Client: The target is Roadblock/LAMTOR2 domain-containing protein, from bacteria, with this sequence: MIKEYLESLNEMEYVKGVILSDRDGIIIESLMSTELNKELLAAMAAKVASNIENNISQLEEKLNSQCIIFTDEVNIFFSIMSDIILILLTDTKANIGGIKLNMRKYVDLIHDELSG
The starting minibinder, our first baseline, is: NKLAKLRKLLKNPNKKAYINGIPGIEFPLDELLDELEKLFKKYGIEFDDDDLDEEEIEEKRKKLKKVFKELDNIEDYNKAVKKSVEAYKKAQ

A model of the two together, with the target as the first chain:
């Protein structure tokens, strides 16, 4: 089921990579069409998630954050939950709203499956 | 090289970052990347790991936890994180 969820995300138009990791930056599964280093991306996302949890989430009861980094060549999306981080790499042409909605859908499905 | 490509993306001054849709908030991603690369080398974390067994995964987890602990001790990184948190709170 989780692999099928990542494949669905990877099939979206302009998606170049999908990484699922735990909160320690350990990659659970990935589908990469780009040469960007997935291990550094996962570690970076894990540290950002920790920073959000320690410094920002005190205003919210549940860690459920979405980060977007726009660059000249790719967009990097993080969806952060208490147990996992979902990372998407897209072309700059990607529909931002569509990516955000689908990431929300699939990170929730993945979290529910891992919870049991 | 793969490391240079990610560095180029994150050091680009035109990059923009958002947390929960709030603009103008940037974690110090370029500084974070620079320190992560140094610490991966220091602790022997491979930049391309595939097909790790359960024991290897747990060893990698221990190394990453050491990396993250050292990041918490880096004054320049911590100052940049505090700056980002203040910007987030101001933008709410």
Every structure and binding effect discussed here is a computer prediction, not a laboratory measurement. What happens with a mutant carrying L3R, L6Y, L32R and E37K?

Consultant: L3 and L6, on the binder's first helix, cover the target's N37, L40 and L41. On helix 2, L32 rests against the target's M44 and K47, and E37 against its L40. This mutant underperforms the baseline in silico, so the start stays. R3 and R32 find no lasting partner, Y6 moves to the target's I96 and K100, and K37 stays on L40. The whole pose shifts, so no single mutation can be blamed, though trading leucines for charged arginines probably costs oily contact.

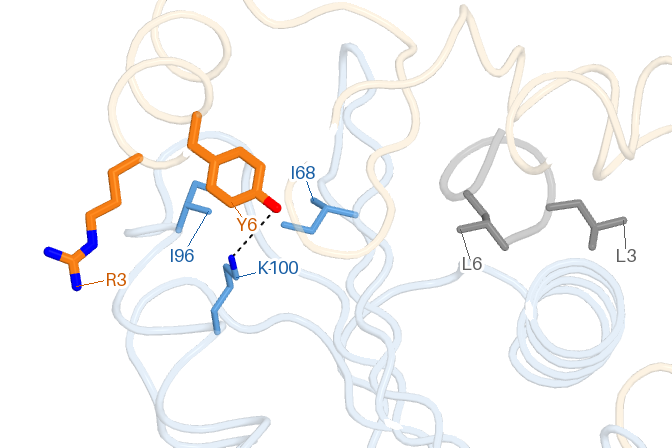
L3R and L6Y, with the old side chains in gray, the new ones in orange and the target's I68, I96 and K100 in blue. Dashes in these pictures mark polar contacts in a single prediction; the text goes by what most predictions agree on, which may be fewer bonds.

Client: What does K65R do on its own?

Consultant: K65, on helix 3, comes near the target's D24 without making much contact. Predicted affinity is about level with the baseline, which therefore stays unchanged. R65 does form a salt bridge with D24, as opposite charges allow. Perhaps the gain is small because the site is at the interface's edge; the contacts don't settle it.

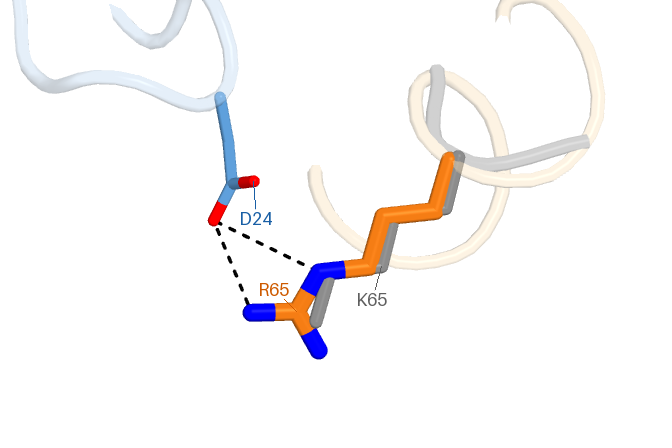
K65R beside the target's D24.

Client: And F47D, in the loop after helix 2?

Consultant: F47 lies on the target's L40, and its backbone hydrogen-bonds to N37. The mutation is computed to be favorable, and F47D joins the baseline. D47 gives up L40 and that hydrogen bond but still touches N37. A small polar side chain may simply suit this polar neighbor better than a bulky aromatic one.

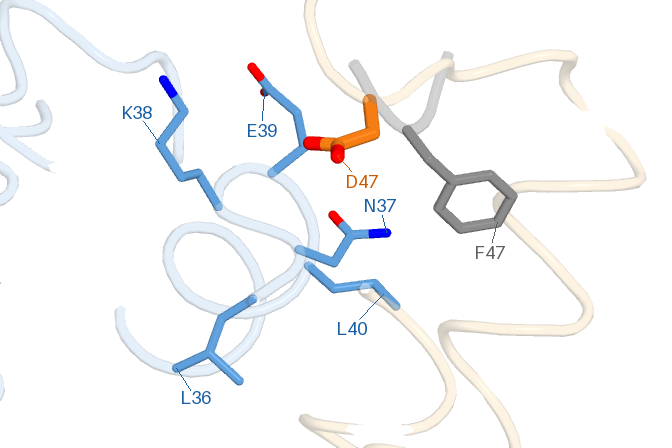
F47D near the target's L36, N37, K38, E39 and L40.

Client: Next is N20D. What is N20 doing?

Consultant: It sits in a loop beside the target's edge strand. Its backbone pairs with the backbone of Q66, while its side chain touches S65 and makes a second hydrogen bond to Q66's backbone. The mutant is predicted to bind far more weakly, and the baseline holds. D20 keeps only the backbone pairing. Losing the side chain's hydrogen bond is the likely cause, though the salt bridge between the binder's K8 and the target's E73 disappears too.

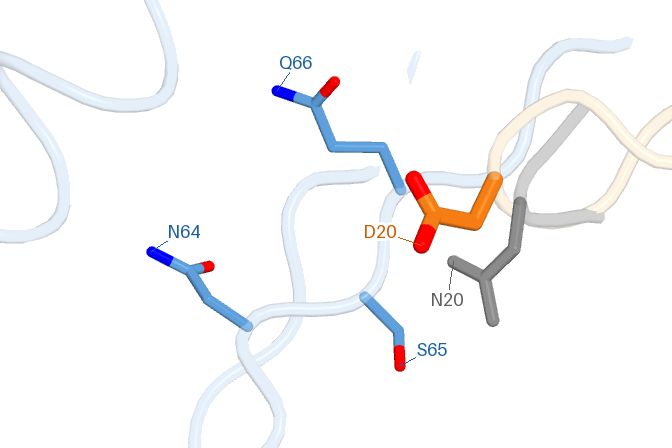
N20D next to the target's N64, S65 and Q66.

Client: How about L10R, on helix 1?

Consultant: L10 rests on the target's M44. With arginine there, the design is expected to be a weaker binder than the baseline, which stays. R10 has no lasting contact with the target. A charged side chain is probably a poor replacement for an oily one facing methionine.

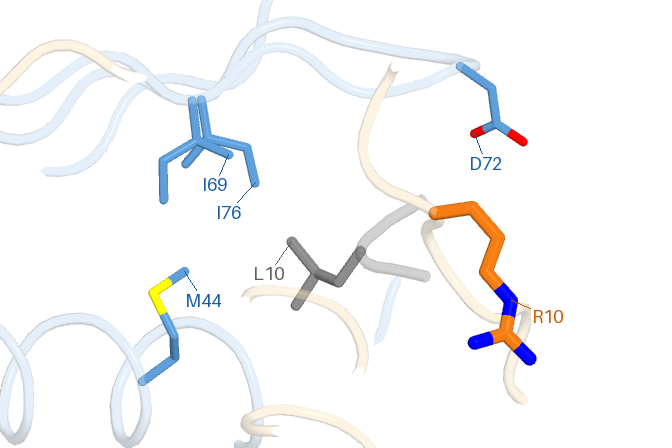
L10R with the target's M44, I69, D72 and I76.

Client: F68Y adds just one hydroxyl. Does it matter?

Consultant: F68, on helix 3, lies across the target's A43, A46 and K47. Predicted affinity is lower with tyrosine, so F68 remains in the baseline. Y68 hydrogen-bonds to the backbone of D24 and still meets A43, but it loses A46 and K47. The new polar contact apparently doesn't repay the lost coverage.

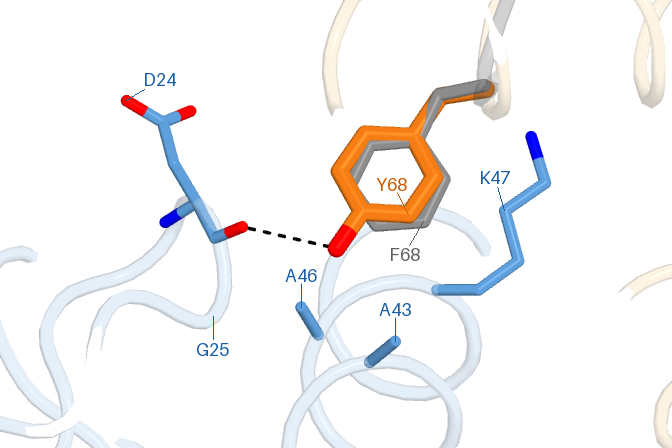
F68Y among the target's D24, G25, A43, A46 and K47.

Client: Now a group: K16A, E46P, R61Y and D72G.

Consultant: K16 pairs through its backbone with the target's F70. E46 only just reaches E39, R61 bridges to D22 and D24 while covering I26, and D72 bridges to K47. Together the four are predicted to weaken binding severely, leaving the baseline as it was. The model gives no reliable placement for this mutant, so new contacts can't be read. Removing the charged partners of D22, D24 and K47 may contribute, but the mutations aren't separated.

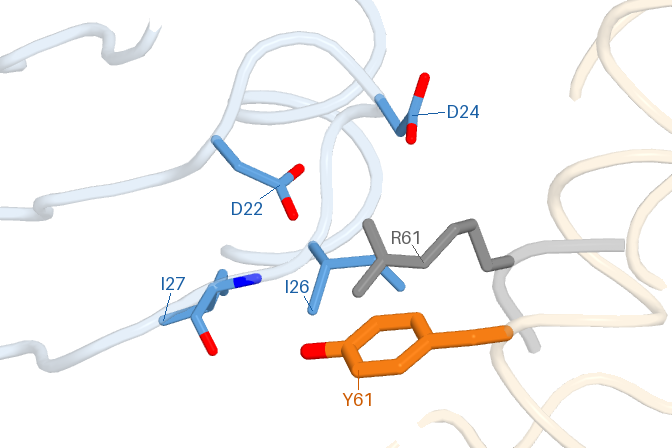
R61Y, laid onto the earlier pose, near the target's D22, D24, I26 and I27.

Client: What about L10F, D47E, R61T and L64Y together?

Consultant: In the baseline L10 touches the target's M44, D47 touches N37, R61 holds D22 and D24, and L64 covers G25 and I26. This combination underperforms in silico and isn't adopted. F10 reaches M44 and I76, and Y64 keeps L64's contacts. T61, however, retains only I26, and E47 sits close to the target's E39, which has the same charge. The lost salt bridges are a plausible cause, but the group can't prove it.

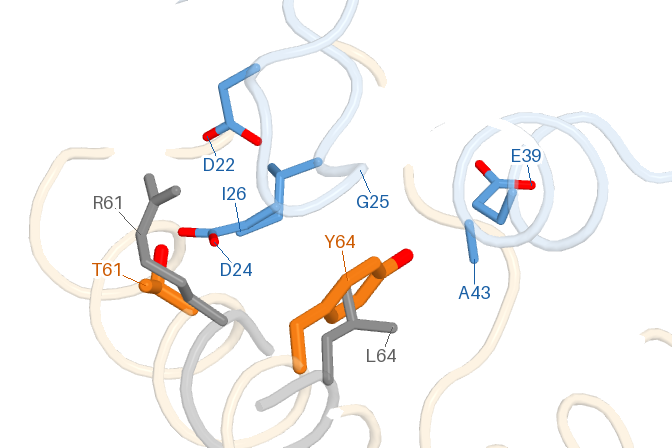
R61T and L64Y with the target's D22, D24, G25, I26, E39 and A43.

Client: Back to position 20, with N20H.

Consultant: The baseline's N20 still has its double hold on Q66 and its contact with S65. Histidine is computed to be unfavorable, so N20 stays. H20 preserves the backbone pairing and hydrogen-bonds to the target's K100, but the side-chain bond to Q66 is gone. As with N20D, that loss is the simplest explanation.

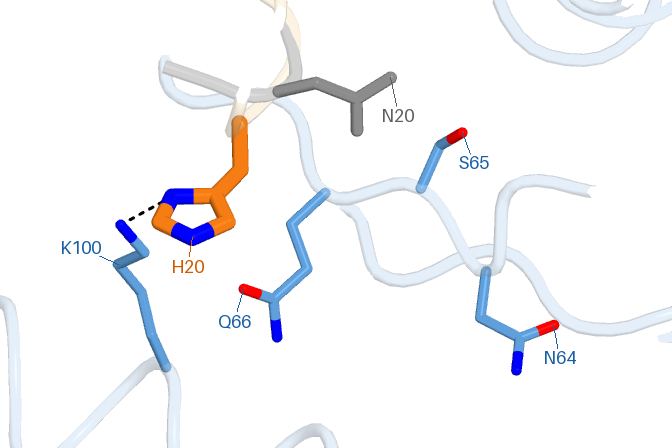
N20H near the target's N64, S65, Q66 and K100.

Client: Then F27W, L33A, K65H and Y88L?

Consultant: F27, in a loop, touches the target's N51, I52 and I56. L33 meets M44, K65 hovers near D24, and Y88 lies on I56. The mutant is expected to be a weaker binder than the baseline, which is kept. W27 now touches V48 and N51, A33 stays on M44, H65 hydrogen-bonds to D24, and L88 stays on I56. Less oily surface at positions 33 and 88 might hurt, but the contacts don't single out a culprit.

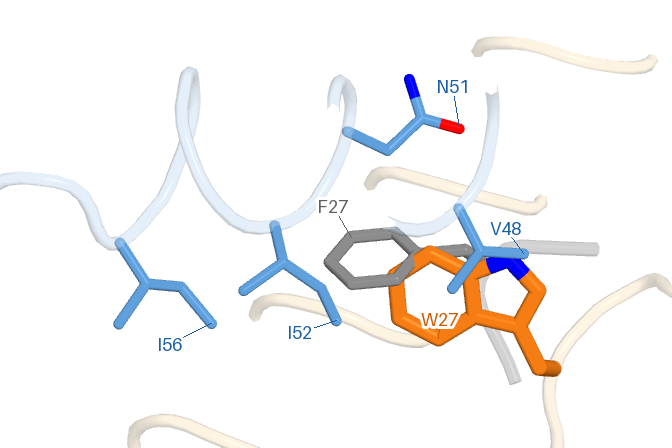
F27W beside the target's V48, N51, I52 and I56.

Client: And N12H, L32V, I57F and L64F?

Consultant: N12 hydrogen-bonds to the target's D72, L32 covers M44 and K47, I57 is only just within reach of I26, and L64 rests on G25 and I26. Predicted affinity is much lower, and the baseline carries on. No dependable pose emerges, so the contacts can't explain the drop. Larger rings at 57 and 64 may crowd the space, but that is only a guess.

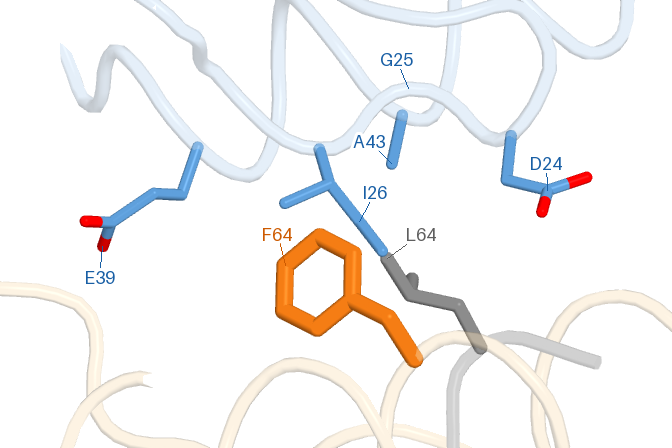
L64F near the target's D24, G25, I26, E39 and A43.

Client: Try L9I, A17V, K65R and V85I.

Consultant: L9 touches the target's L36, E73 and V74. A17 lies close to I68 and I69, K65 is near D24, and V85 meets N55. This mutant outperforms the baseline in silico, and all four mutations are carried forward. I9 keeps only V74, V17 stays near the same strand, R65 bridges to D24, and I85 adds I56. The extra oily surface at 17 and 85 may help. K65R made little difference alone in the starting design, but the other three are never isolated.

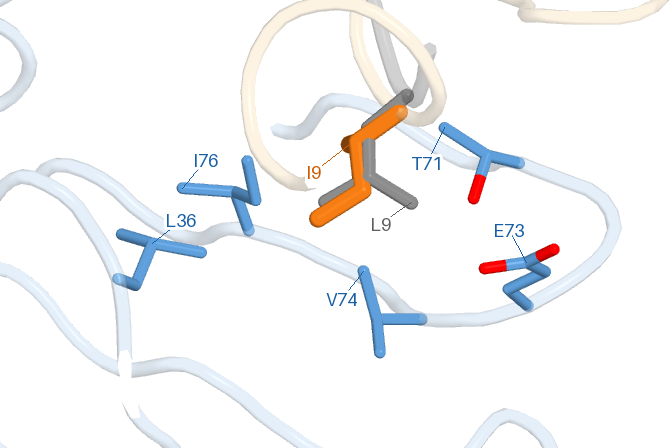
L9I with the target's L36, T71, E73, V74 and I76.

Client: On that new baseline, L3F, K5V, F40P and Y77F?

Consultant: L3 is near the target's L40, and K5 touches T34. F40, on helix 2, covers E39, L40 and A43, while Y77, on helix 4, rests on K47 and hydrogen-bonds to N51. The group is predicted to weaken binding sharply, so it is dropped. F3 sits on L40, V5 moves to L36, and F77 keeps N51 by contact alone. P40 touches nothing lastingly. Proline tends to disrupt helices, which makes F40P a reasonable suspect, though not a proven one.

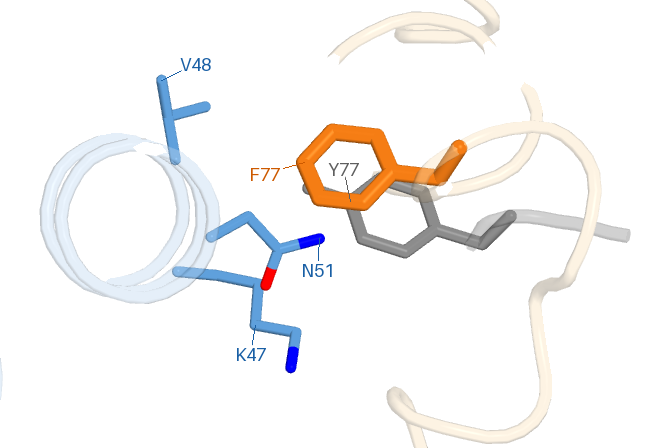
Y77F near the target's K47, V48 and N51.

Client: What of K2L, L29I, I57V and L64K?

Consultant: K2 lies along the target's E35, L36 and N37. L29 touches M44 and I69, I57 is near I26, and L64 covers G25 and I26. The mutant underperforms by a wide margin in silico, and the baseline stands. L2 and I29 keep their predecessors' contacts, V57 has none, and K64 gains a salt bridge with E39 while losing G25. The binder's K8 also loses its bridge to E73. That lost charge pair may matter, but the contacts don't account for so large a drop.

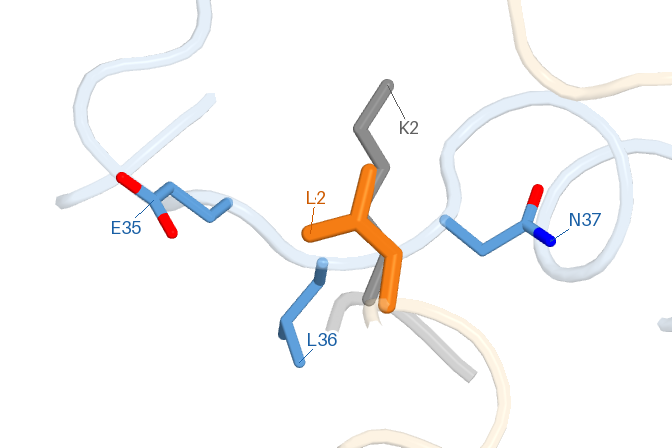
K2L along the target's E35, L36 and N37.

Client: And L10Y, L36V, I57M and R61K?

Consultant: L10 sits on the target's M44, L36 on A43 and M44, and I57 near I26; R61 bridges to D22 and D24. Binding is computed to be far less favorable, so nothing changes in the baseline. Y10 spreads over L41, M44 and I76, V36 swaps A43 for L40, and M57 finds no lasting contact. K61 keeps its charge but touches only I26. Losing both salt bridges probably hurts, with its share unknown.

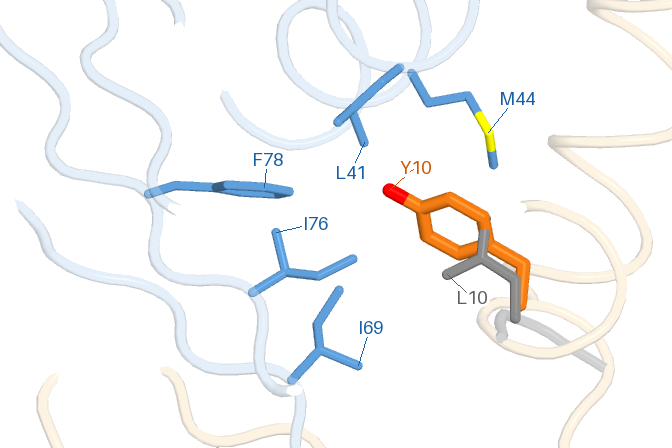
L10Y among the target's L41, M44, I69, I76 and F78.

Client: Now K5Y, Y18M, R65N and L71Y.

Consultant: K5 touches the target's T34. Y18 pairs backbone to backbone with I68 and covers F70, R65 bridges to D24, and L71 lies on K47. The mutant is expected to be a much weaker binder, and the baseline remains. Y5 adds L36, M18 keeps the pairing and touches I68 and F70, and Y71 stays on K47. N65, being uncharged, loses the bridge to D24. That may contribute, but the contacts leave most of the drop unexplained.

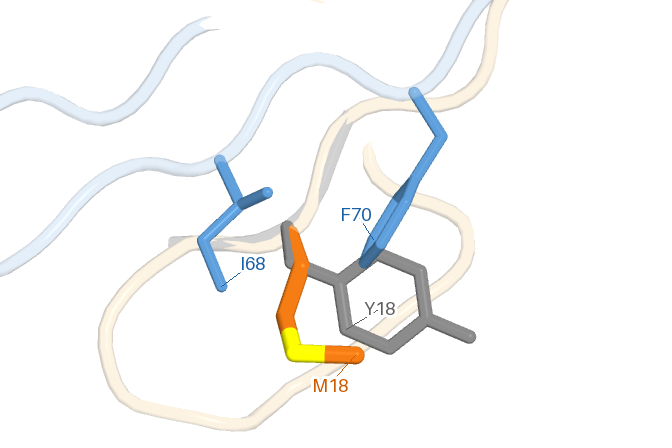
Y18M against the target's I68 and F70.

Client: And L6V, K8R, F27Y and L64V?

Consultant: L6 covers the target's L36 and L40, K8 bridges to E73, F27 touches N51, and L64 rests on G25 and I26. Predicted affinity falls far below the baseline, which is retained. V6 only grazes L36, R8 has no lasting partner, Y27 hydrogen-bonds to N51 and touches V48, and V64 keeps just I26. The smaller valines probably cover less oily surface, but the lost K8 bridge is tangled up with them.

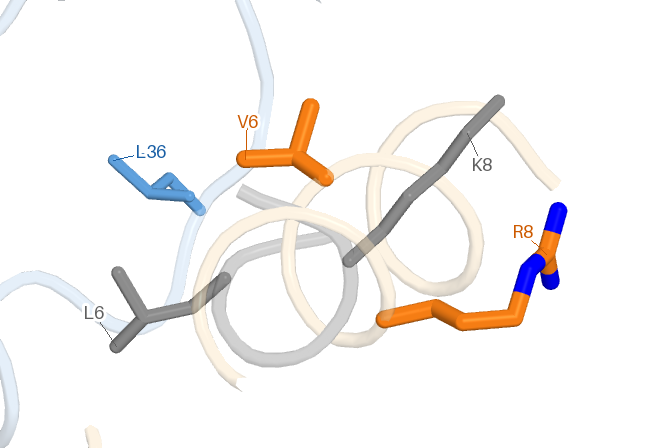
L6V and K8R near the target's L36.

Client: So which design stands best overall?

Consultant: The one carrying F47D, L9I, A17V, K65R and V85I, which is predicted to bind more strongly than the start: NKLAKLRKILKNPNKKVYINGIPGIEFPLDELLDELEKLFKKYGIEDDDDDLDEEEIEEKRKKLRKVFKELDNIEDYNKAVKKSIEAYKKAQ

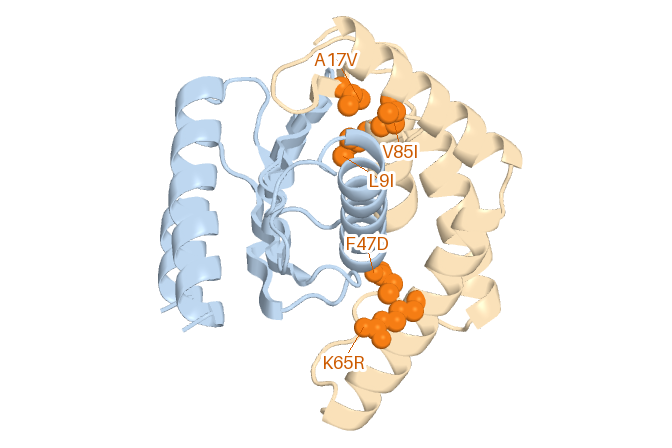
The whole complex, target pale blue and binder pale orange, with the side chains that differ from the start as orange spheres.

Client: What does this target want from a binder?

Consultant: The predictions favor an oily surface over the target's helix around L40, A43, M44 and K47. The binder's L6, L10, L32, L36, F40 and F68 supply it. Arginine at 10 and tyrosine at 68 each lose ground alone; the other changes at these positions fail only in groups, so they are warnings rather than verdicts.

Beside the target's strand, keep asparagine at 20. Both single replacements lose its side-chain bond to Q66 and rank lower. Backbone pairing by K16 and Y18 with F70 and I68 supports the same edge.

Around the target's acidic D22 and D24, positive charge looks useful. R61 is the main anchor, and every group that replaces it does worse; R65 adds a bridge of modest value. K8 facing E73 and K60 facing E39 fit the same pattern, though neither is tested alone. At 64, leucine over G25 and I26 is the safest choice, since every substitute appears in a losing group.

At 47, a small acid is favored over phenylalanine. Avoid charge facing M44, proline within helix 2, and swaps that give up a salt bridge for a little extra contact.